# Tuning a minibinder against an SH2 domain-containing protein

The target is an SH2 domain-containing protein, possibly just one domain of it: VYLNLYPETMSSKNRISDHFIDADIYRKPWYAGGCDRKTADDALFRLNKDGAFMVRKSSGHDAQQPYTLVVFYNGRVYNIPIRYIPSTQQYALGREKKGEEHFSSISKIIENHQRNPLVLIDSQSNAKEATKLCYPVKP

The starting binder is: DDFDIATAFKTMFVKDPSGKEYYVAIDGDNEVLAVYDVAEDKITYKDAKILKKTKDSLVLEVTDKKGKKEILYLKRLKQ

Modelled complex:
């Protein structure tokens, strides 16, 4: 199947900017594109494997929160924002905080957390877990 | 878009004098959010407080789930 690297509209122009920053995200085994939250969550629940993960587009159309990292651990699915920082053209994982780590690409975030545990916090109970990103998933 | 996690945290990879390895999740310079026990593959201790932090070392007061406190003397490992 032929892949088109020149998307067709104003949305395509935004994707071209993301594509130039991380040129190969569209071919990664963990990139689920426009998969919605329910589809992503259900796929990870069905697999039921700690450290399973994927990245999807966020549903909100916020240019500064373009993607979501979705992670399964201990029977739970966590949806974590991937933010874009226009002033430095970098990405950050999670809600904004001082001293946070910034990455030149989404792939660098994933590679970092394949090596170093990601701390997962349940926003309702404040329960804490940690996992590396172990098993890429596409629904 | 609804999110289930507030912040992803930077970690310090460290060992104690016996060689036991941890990742310590730190919020800014001052707050320990979690201590991950590498051998047990899980978060350990109920609470932790930084007593001293340098580029290459970390001294933590940790509290176990029974409320007992101890001091960890930790050296940074290459990540």
């Amino acid at each position: 199947v032929y892949l088109n690297l020149y998307p067709e509209t104003m949305s395509s122009k935004n994707r071209i900017s993301d594509h130039f920053i991380d040129a190969d995200i569209y071919r990664k085994p963990w990139y689920a594109g426009g998969c919605d939250r329910k589809t992503a969550d259900d796929a990870l629940f069905r697999l039921n494997k700690d450290g399973a993960f994927m990245v999807r587009k966020s549903s909100g159309h916020d240019a500064q929160q373009p993607y979501t990292l979705v992670v399964f651990y201990n029977g739970r699915v966590y949806n974590i924002p991937i933010r874009y920082i226009p002033s430095t053209q970098q990405y950050a994982l999670g809600r904004e905080k001082k001293g946070e780590e910034h990455f030149s690409s989404i792939s660098k975030i994933i590679e970092n957390h394949q090596r170093n545990p990601l701390v997962l916090i349940d926003s309702q109970s404040n329960a804490k877990e940690a996992t590396k990103l172990c098993y890429p998933v596409k629904p | 878009d609804d999110f289930d996690i507030a912040t992803a945290f930077k970690t310090m990879f460290v060992k104690d004098p016996s060689g036991k390895e941890y990742y310590v999740a730190i919020d800014g310079d001052n707050e320990v959010l979690a201590v991950y026990d590498v051998a047990e593959d899980k978060i350990t201790y109920k609470d932790a407080k930084i007593l001293k932090k340098t580029k290459d070392s970390l001294v933590l007061e940790v509290t176990d789930k029974k409320g007992k406190k101890e001091i960890l003397y930790l050296k940074r490992l290459k990540q």

Every structure and every verdict on binding here comes from prediction, not measurement.

## The first strand and the target's Arg95–Glu101 loop

Step 1 is I5D+D41G, and in this variant the predicted interaction with the target is strengthened. Binder Ile5 only rests against target Ile121. Asp5 keeps that contact, forms a salt bridge with target Lys97 and hydrogen-bonds to the backbone of target Arg95, so an acid seems to suit this basic loop. Binder position 41 stays peripheral. Both mutations carry forward into the reference, the best design so far, on which each new step is built.

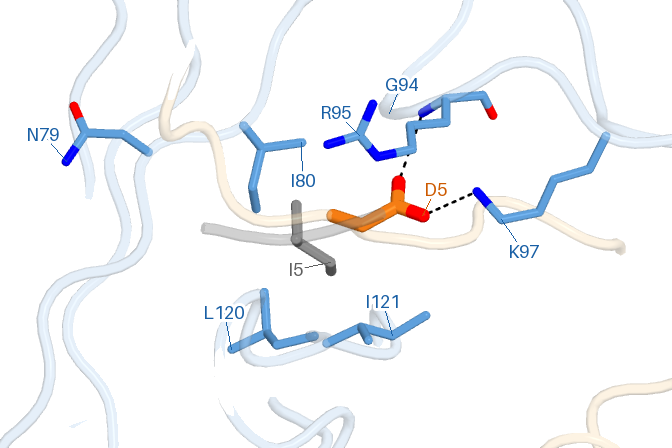
I5D near target Arg95, Lys97 and Ile121, with the old side chain gray, the new one orange and target residues blue. Only one of the repeated predictions is pictured each time, with dashes for its possible hydrogen bonds; some don't hold up in repeat predictions, and the text doesn't count them.

In step 2, the binder with D5I+G28S is predicted to underperform the reference. Restoring isoleucine gives up the polar bonds to target Arg95 and Lys97, while binder Ser28 still bonds to the backbone of target Lys98. That points to position 5 as the likelier cause.

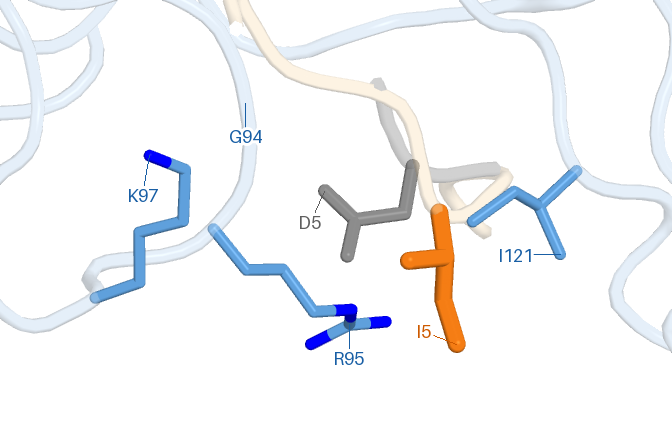
D5I beside target Gly94, Arg95, Lys97 and Ile121.

When A8M+L33S is modeled in step 3, the complex is strongly destabilized. Binder Ala8 tucks against target Leu93 and Phe103 and pairs its backbone with target Glu101. Met8 keeps those neighbors but loses the pairing, perhaps because its bulk displaces the loop. Binder Ser33 retains the backbone bond to target Lys128.

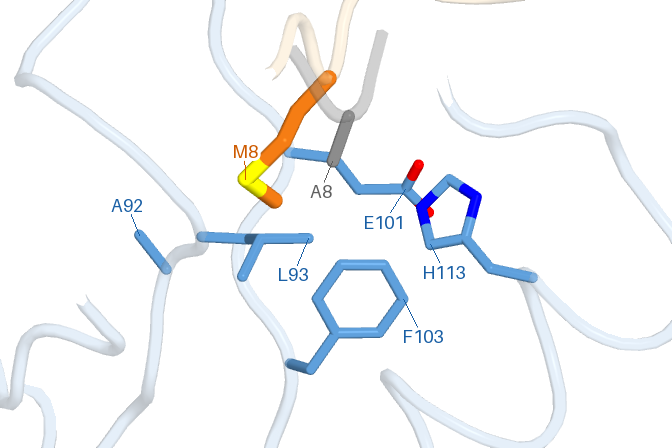
A8M among target Leu93, Glu101 and Phe103.

Step 4, D5G+Y23W+I43N, greatly weakens the predicted interaction. Binder Gly5 keeps only its backbone pairing with target Ile121, and Asn43 merely grazes the target's Lys128–Ala130 stretch, where Ile43 sits snugly. Binder Trp23 adds contact with target Asn116, apparently too little to compensate.

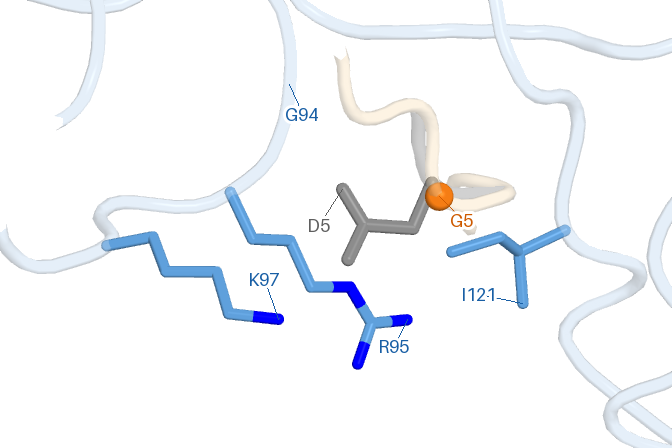
D5G with target Arg95, Lys97 and Ile121.

Step 5 brings F9H+D29N, and this binder is expected to outbind the reference. Like phenylalanine, binder His9 lies along target Lys97, Gly99 and Glu100, but its polar ring also hydrogen-bonds to the backbone of target Lys98. Binder Asn29 gives up a salt bridge to that lysine, which thus seems dispensable here. Both mutations are kept.

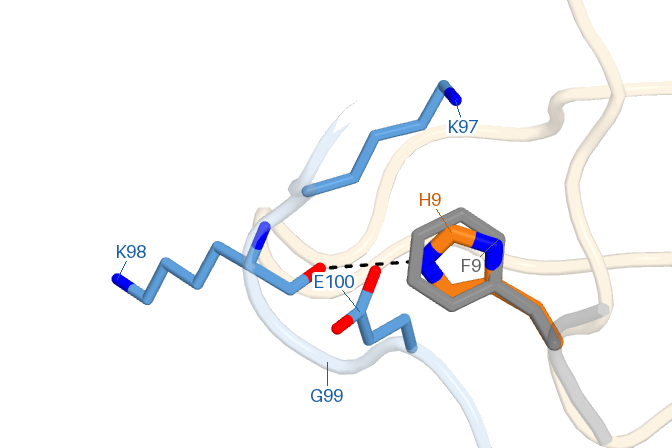
F9H along target Lys97, Lys98, Gly99 and Glu100.

Modeling D5V+A8Q in step 6 destabilizes the complex. Binder Val5 cannot make the salt bridges that Asp5 now forms with target Arg95 and Lys97, and Gln8 loses the backbone pairing with target Glu101. Either loss could account for the drop.

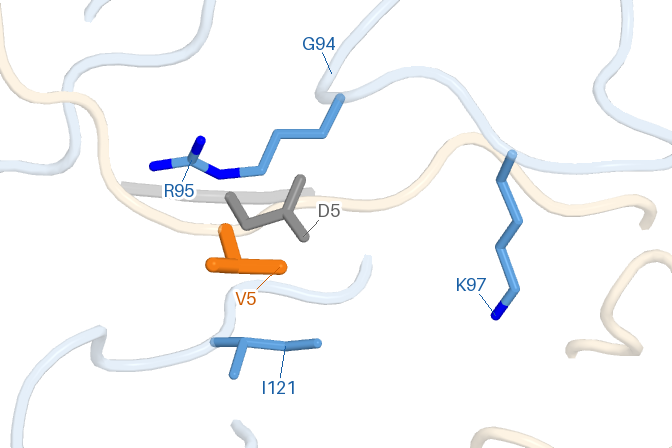
D5V next to target Arg95, Lys97 and Ile121.

## The N-terminal segment and the supporting strands

In step 7's F3N+Y36D variant, the predicted interaction is much weaker. Binder Asn3 still meets target Pro81 but no longer lies against target Asn79, and binder Asp36 hardly reaches target Pro117 and Ala130, which Tyr36 covers. Short polar side chains look like poor substitutes for these broad rings, though their separate costs are unknown.

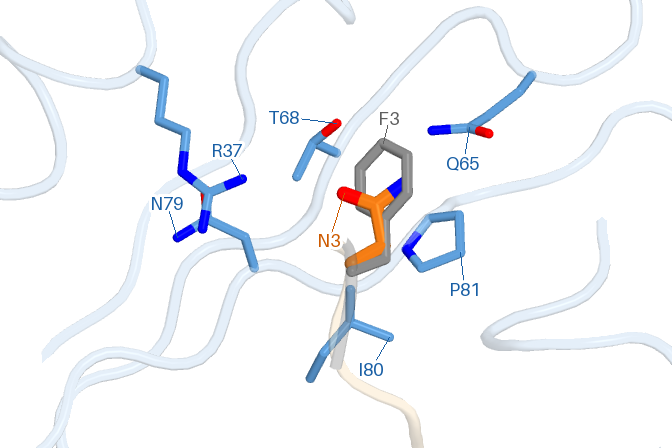
F3N near target Asn79, Ile80 and Pro81.

The step 8 binder, with T7I+N29L, is predicted to fall short of the reference. Binder Ile7 keeps the backbone pairing with target Val119 but trades contact with target Lys97 for Ile121, while binder Leu29 only brushes target Lys98. Nearby, binder Ala8 and His9 lose their hydrogen bonds to the target loop, which may outweigh the new hydrophobic contact.

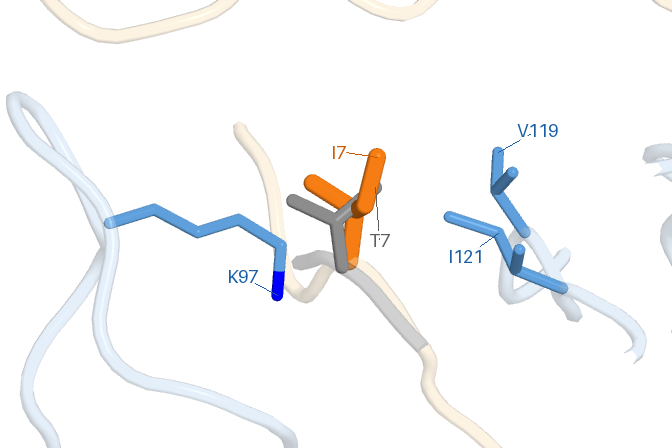
T7I with target Lys97, Val119 and Ile121.

When step 9's D4F+T7V+A8N is modeled, the complex is less stable. Binder Asp4 hydrogen-bonds to target Asn79 and Ser123 and forms a salt bridge with target Arg76, whereas Phe4 offers only packing. Binder Val7 keeps its backbone pairing and Asn8 finds hydrogen bonds to target Leu93 and Glu101, so the lost polar network is a plausible cause.

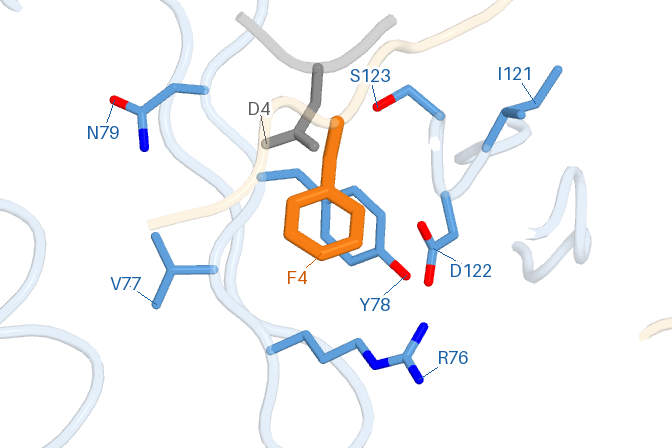
D4F among target Arg76, Tyr78, Asn79, Asp122 and Ser123.

Step 10, A8H+D27Y+I43F, sharply weakens the computed interaction. The variant cannot be placed reliably on the target, so there are no new contacts to explain the result. All three mutations add bulk, including at binder positions 8 and 43, which already touch the target.

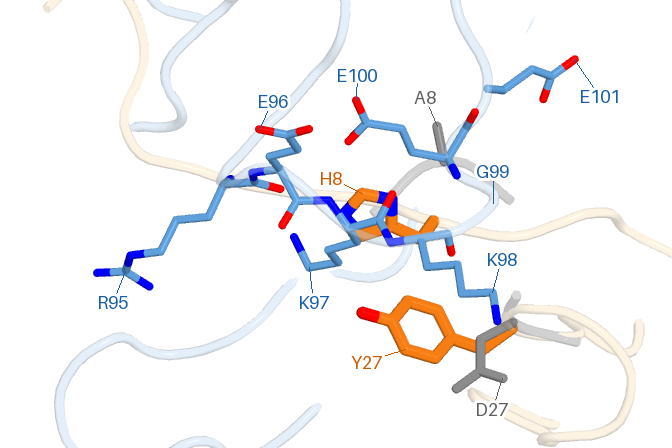
A8H and D27Y laid onto the reference's pose, beside target residues Arg95 through Glu101.

With F3S+L33Q+I43D in step 11, the binder is predicted to trail the reference badly. Binder Ser3 loses the ring's contact with target Asn79 and Pro81, and Asp43 all but leaves the target's Lys128–Ala130 stretch. Binder Gln33 bonds to target Lys128 through its side chain, but that seems a poor return for removing hydrophobic packing at both sites.

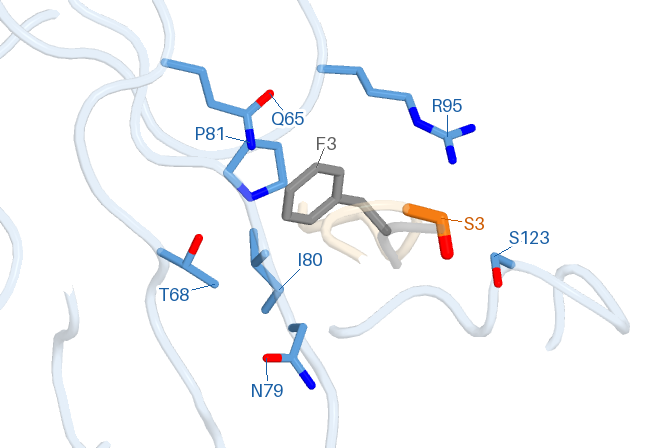
F3S near target Asn79, Pro81 and Arg95.

Modeling F3L+L33F in step 12 leaves the complex about as stable as before. Binder Leu3 preserves contact with target Asn79 and Pro81, suggesting that a sizable hydrophobe can serve without being aromatic. Binder Phe33 gains packing against target Val119, Ile121 and Lys128, while binder His9 loses much of its hold on the target loop. These effects may cancel, and neither mutation is kept.

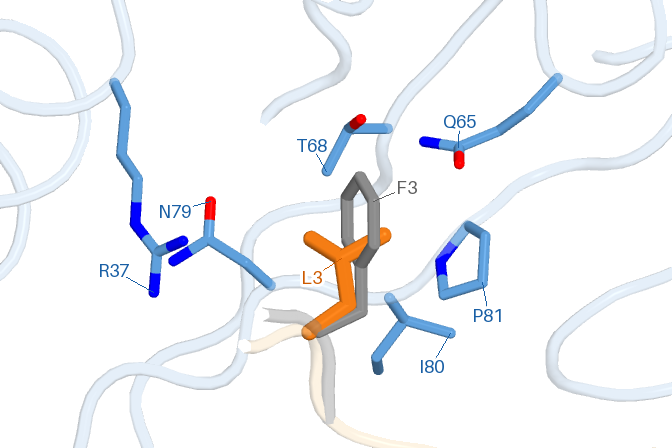
F3L beside target Asn79, Ile80 and Pro81.

## Around the target's Glu100, Val119 and Lys128

In step 13's T7I+H9F+I43R variant, the predicted interaction is weakened. Binder Ile7 reaches target Ile121, but Phe9 cannot make histidine's hydrogen bond to target Lys98. Binder Arg43 bonds to the backbone of target Lys128 while losing target Ala130. Backbone bonds from binder Ala8, Gly28 and Leu33 also disappear, so the blame is hard to place.

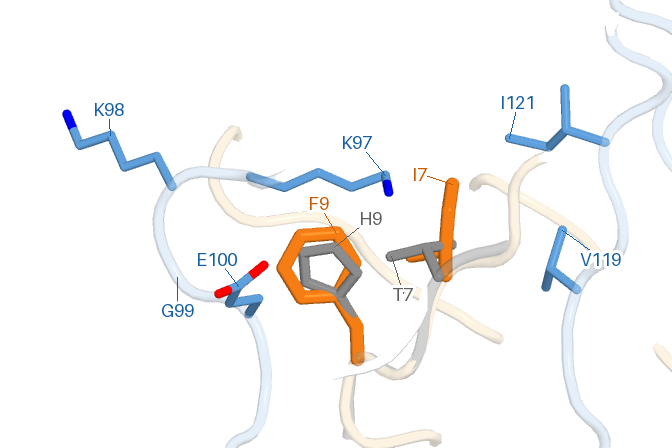
H9F and T7I with target Lys97 through Glu100, Val119 and Ile121.

Step 14's A8Y+Y36F binder is expected to underperform the reference by a wide margin. Binder Phe36 covers target Pro117 and Ala130 just as tyrosine does. Binder Tyr8, however, loses target Phe103 and the backbone pairing with target Glu101, and neighboring His9 shifts from target Lys97 and Lys98 toward Val119. Bulk at position 8 again looks disruptive.

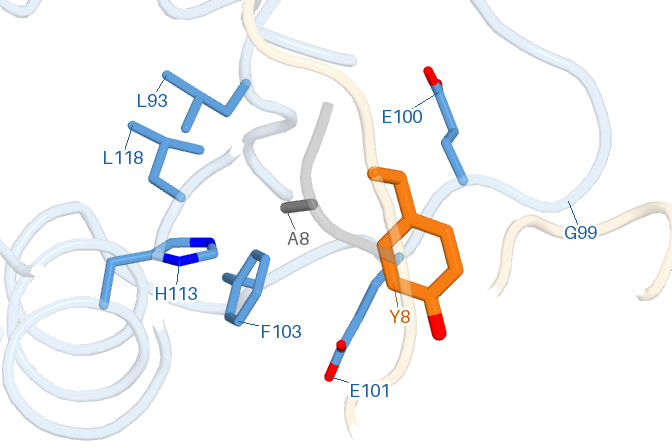
A8Y among target Gly99, Glu100, Glu101 and Phe103.

When D1E+L33S is modeled in step 15, the complex is essentially unaffected, and the reference stands. Neither acid at binder position 1 has a lasting contact, and Ser33 keeps the backbone bond to target Lys128. This tolerance of serine supports the idea that A8M does the damage in step 3.

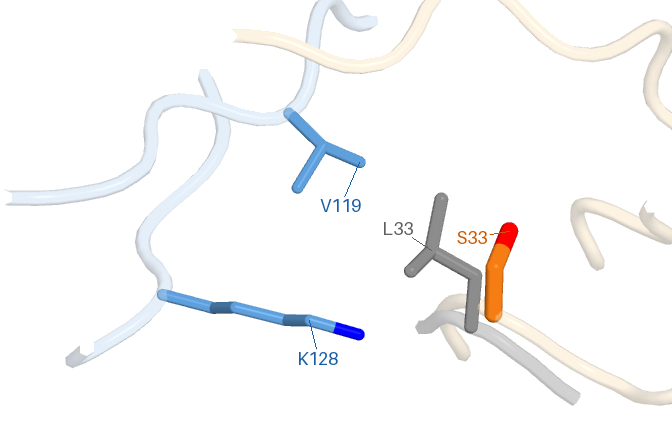
L33S near target Val119 and Lys128.

Step 16, N29F+L33Y+K42L, leaves the predicted interaction far weaker. Binder Phe29 settles against target Lys98, and Tyr33 against target Val119, Ile121 and Lys128, while binder Leu42 sheds only marginal contacts. Binder His9 loosens from the target loop, but it does so in step 12 too, so the contacts do not explain the size of this drop.

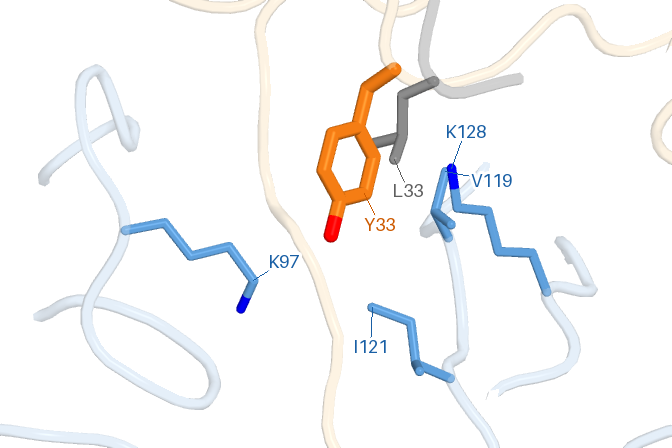
L33Y beside target Val119, Ile121 and Lys128.

In step 17, the binder with T7I+H9F+A25Y is predicted to outbind the reference. Binder Ala25 has no lasting contact, whereas Tyr25 reaches across to target Val119 and hydrogen-bonds to the backbone of target Pro117. Binder Ile7 and Ile43 also lean on Val119, and Phe9 lies along target Lys97 through Glu100.

Step 13 shares T7I+H9F, so the difference lies in adding Tyr25, retaining Ile43, or both. A hydrophobic cluster around target Val119 is a reasonable explanation. All three mutations carry forward.

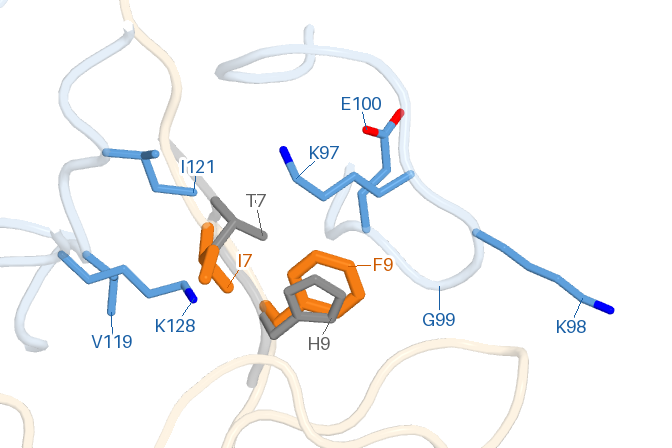
H9F and T7I with target Lys97 through Glu100, Val119, Ile121 and Lys128.

## Between the target's Asn79 and Arg95

Modeling F3S+D5E+G28S in step 18 strongly destabilizes the complex. Binder Glu5 keeps aspartate's interactions and adds a salt bridge to target Arg95, and Ser28 still bonds to target Lys98. Binder Ser3, though, gives up the ring's packing against target Gln65, Asn79 and Pro81. That is the most visible loss and echoes step 11, although it is not tested alone.

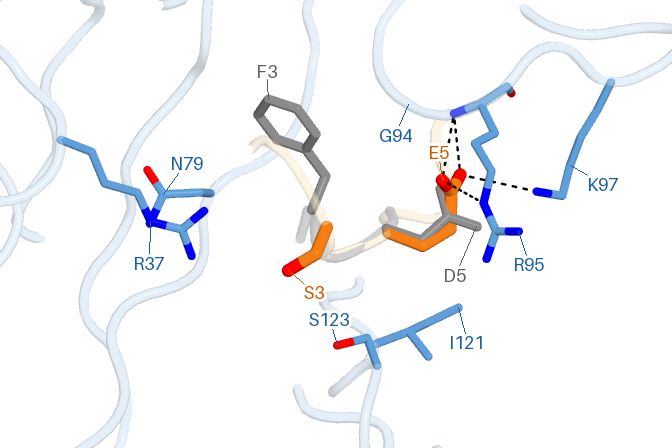
D5E and F3S near target Arg37, Asn79, Arg95 and Lys97.

In step 19's D4N+D5T variant, the predicted interaction is greatly weakened. Binder Asn4 loses the hydrogen bonds to target Asn79 and Ser123, and Thr5 loses the polar links to target Arg95 and Lys97. Both acquire new neighbors, suggesting that the segment slips when its charges are removed, even with little change in size.

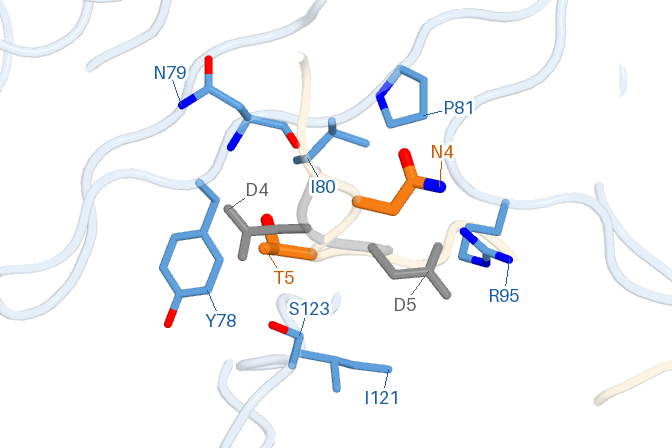
D4N and D5T among target Tyr78, Asn79, Pro81, Arg95 and Ile121.

## The whole interface

The best design comes from step 17 and is predicted to bind far better than the start. It carries I5D+T7I+A25Y+D29N+D41G, with position 9 back at phenylalanine.

Its sequence is: DDFDDAIAFKTMFVKDPSGKEYYVYIDGNNEVLAVYDVAEGKITYKDAKILKKTKDSLVLEVTDKKGKKEILYLKRLKQ

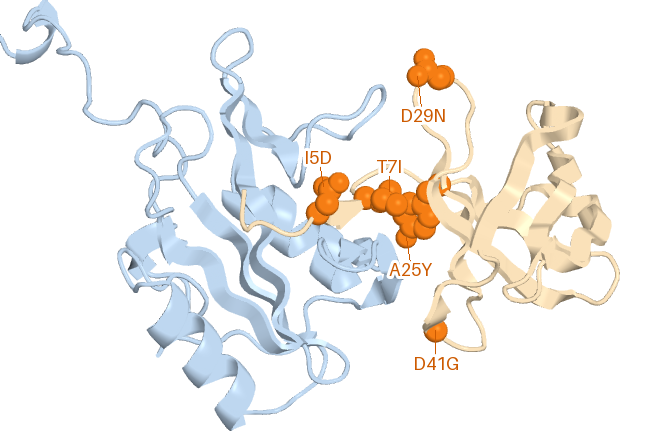
The final complex, with the target pale blue, the binder pale orange and side chains that differ from the start as orange spheres.

The predictions favor a binder whose residues 4 to 8 pair their backbone with target Asn79, Ile121, Val119 and Glu101. Because mutations always come in groups here, the side-chain preferences are inferences. Binder position 3 wants a sizable hydrophobe, phenylalanine or leucine, against target Pro81. Position 4 favors aspartate for its bonds to target Asn79 and Ser123, and position 5 favors aspartate facing target Arg95 and Lys97. Position 8 does best as alanine, and position 9 accepts a histidine or phenylalanine ring along the target loop.

Around target Val119, the predictions favor binder Ile7, Tyr25 and Ile43 in combination, with an aromatic residue at binder position 36 covering target Pro117 and Ala130. They disfavor neutralizing the acids at binder positions 4 and 5, enlarging Ala8, and putting polar or charged residues at 3 or 43. Extra bulk at binder positions 29 and 33 brings no predicted gain in the variants tried, even when it adds contacts.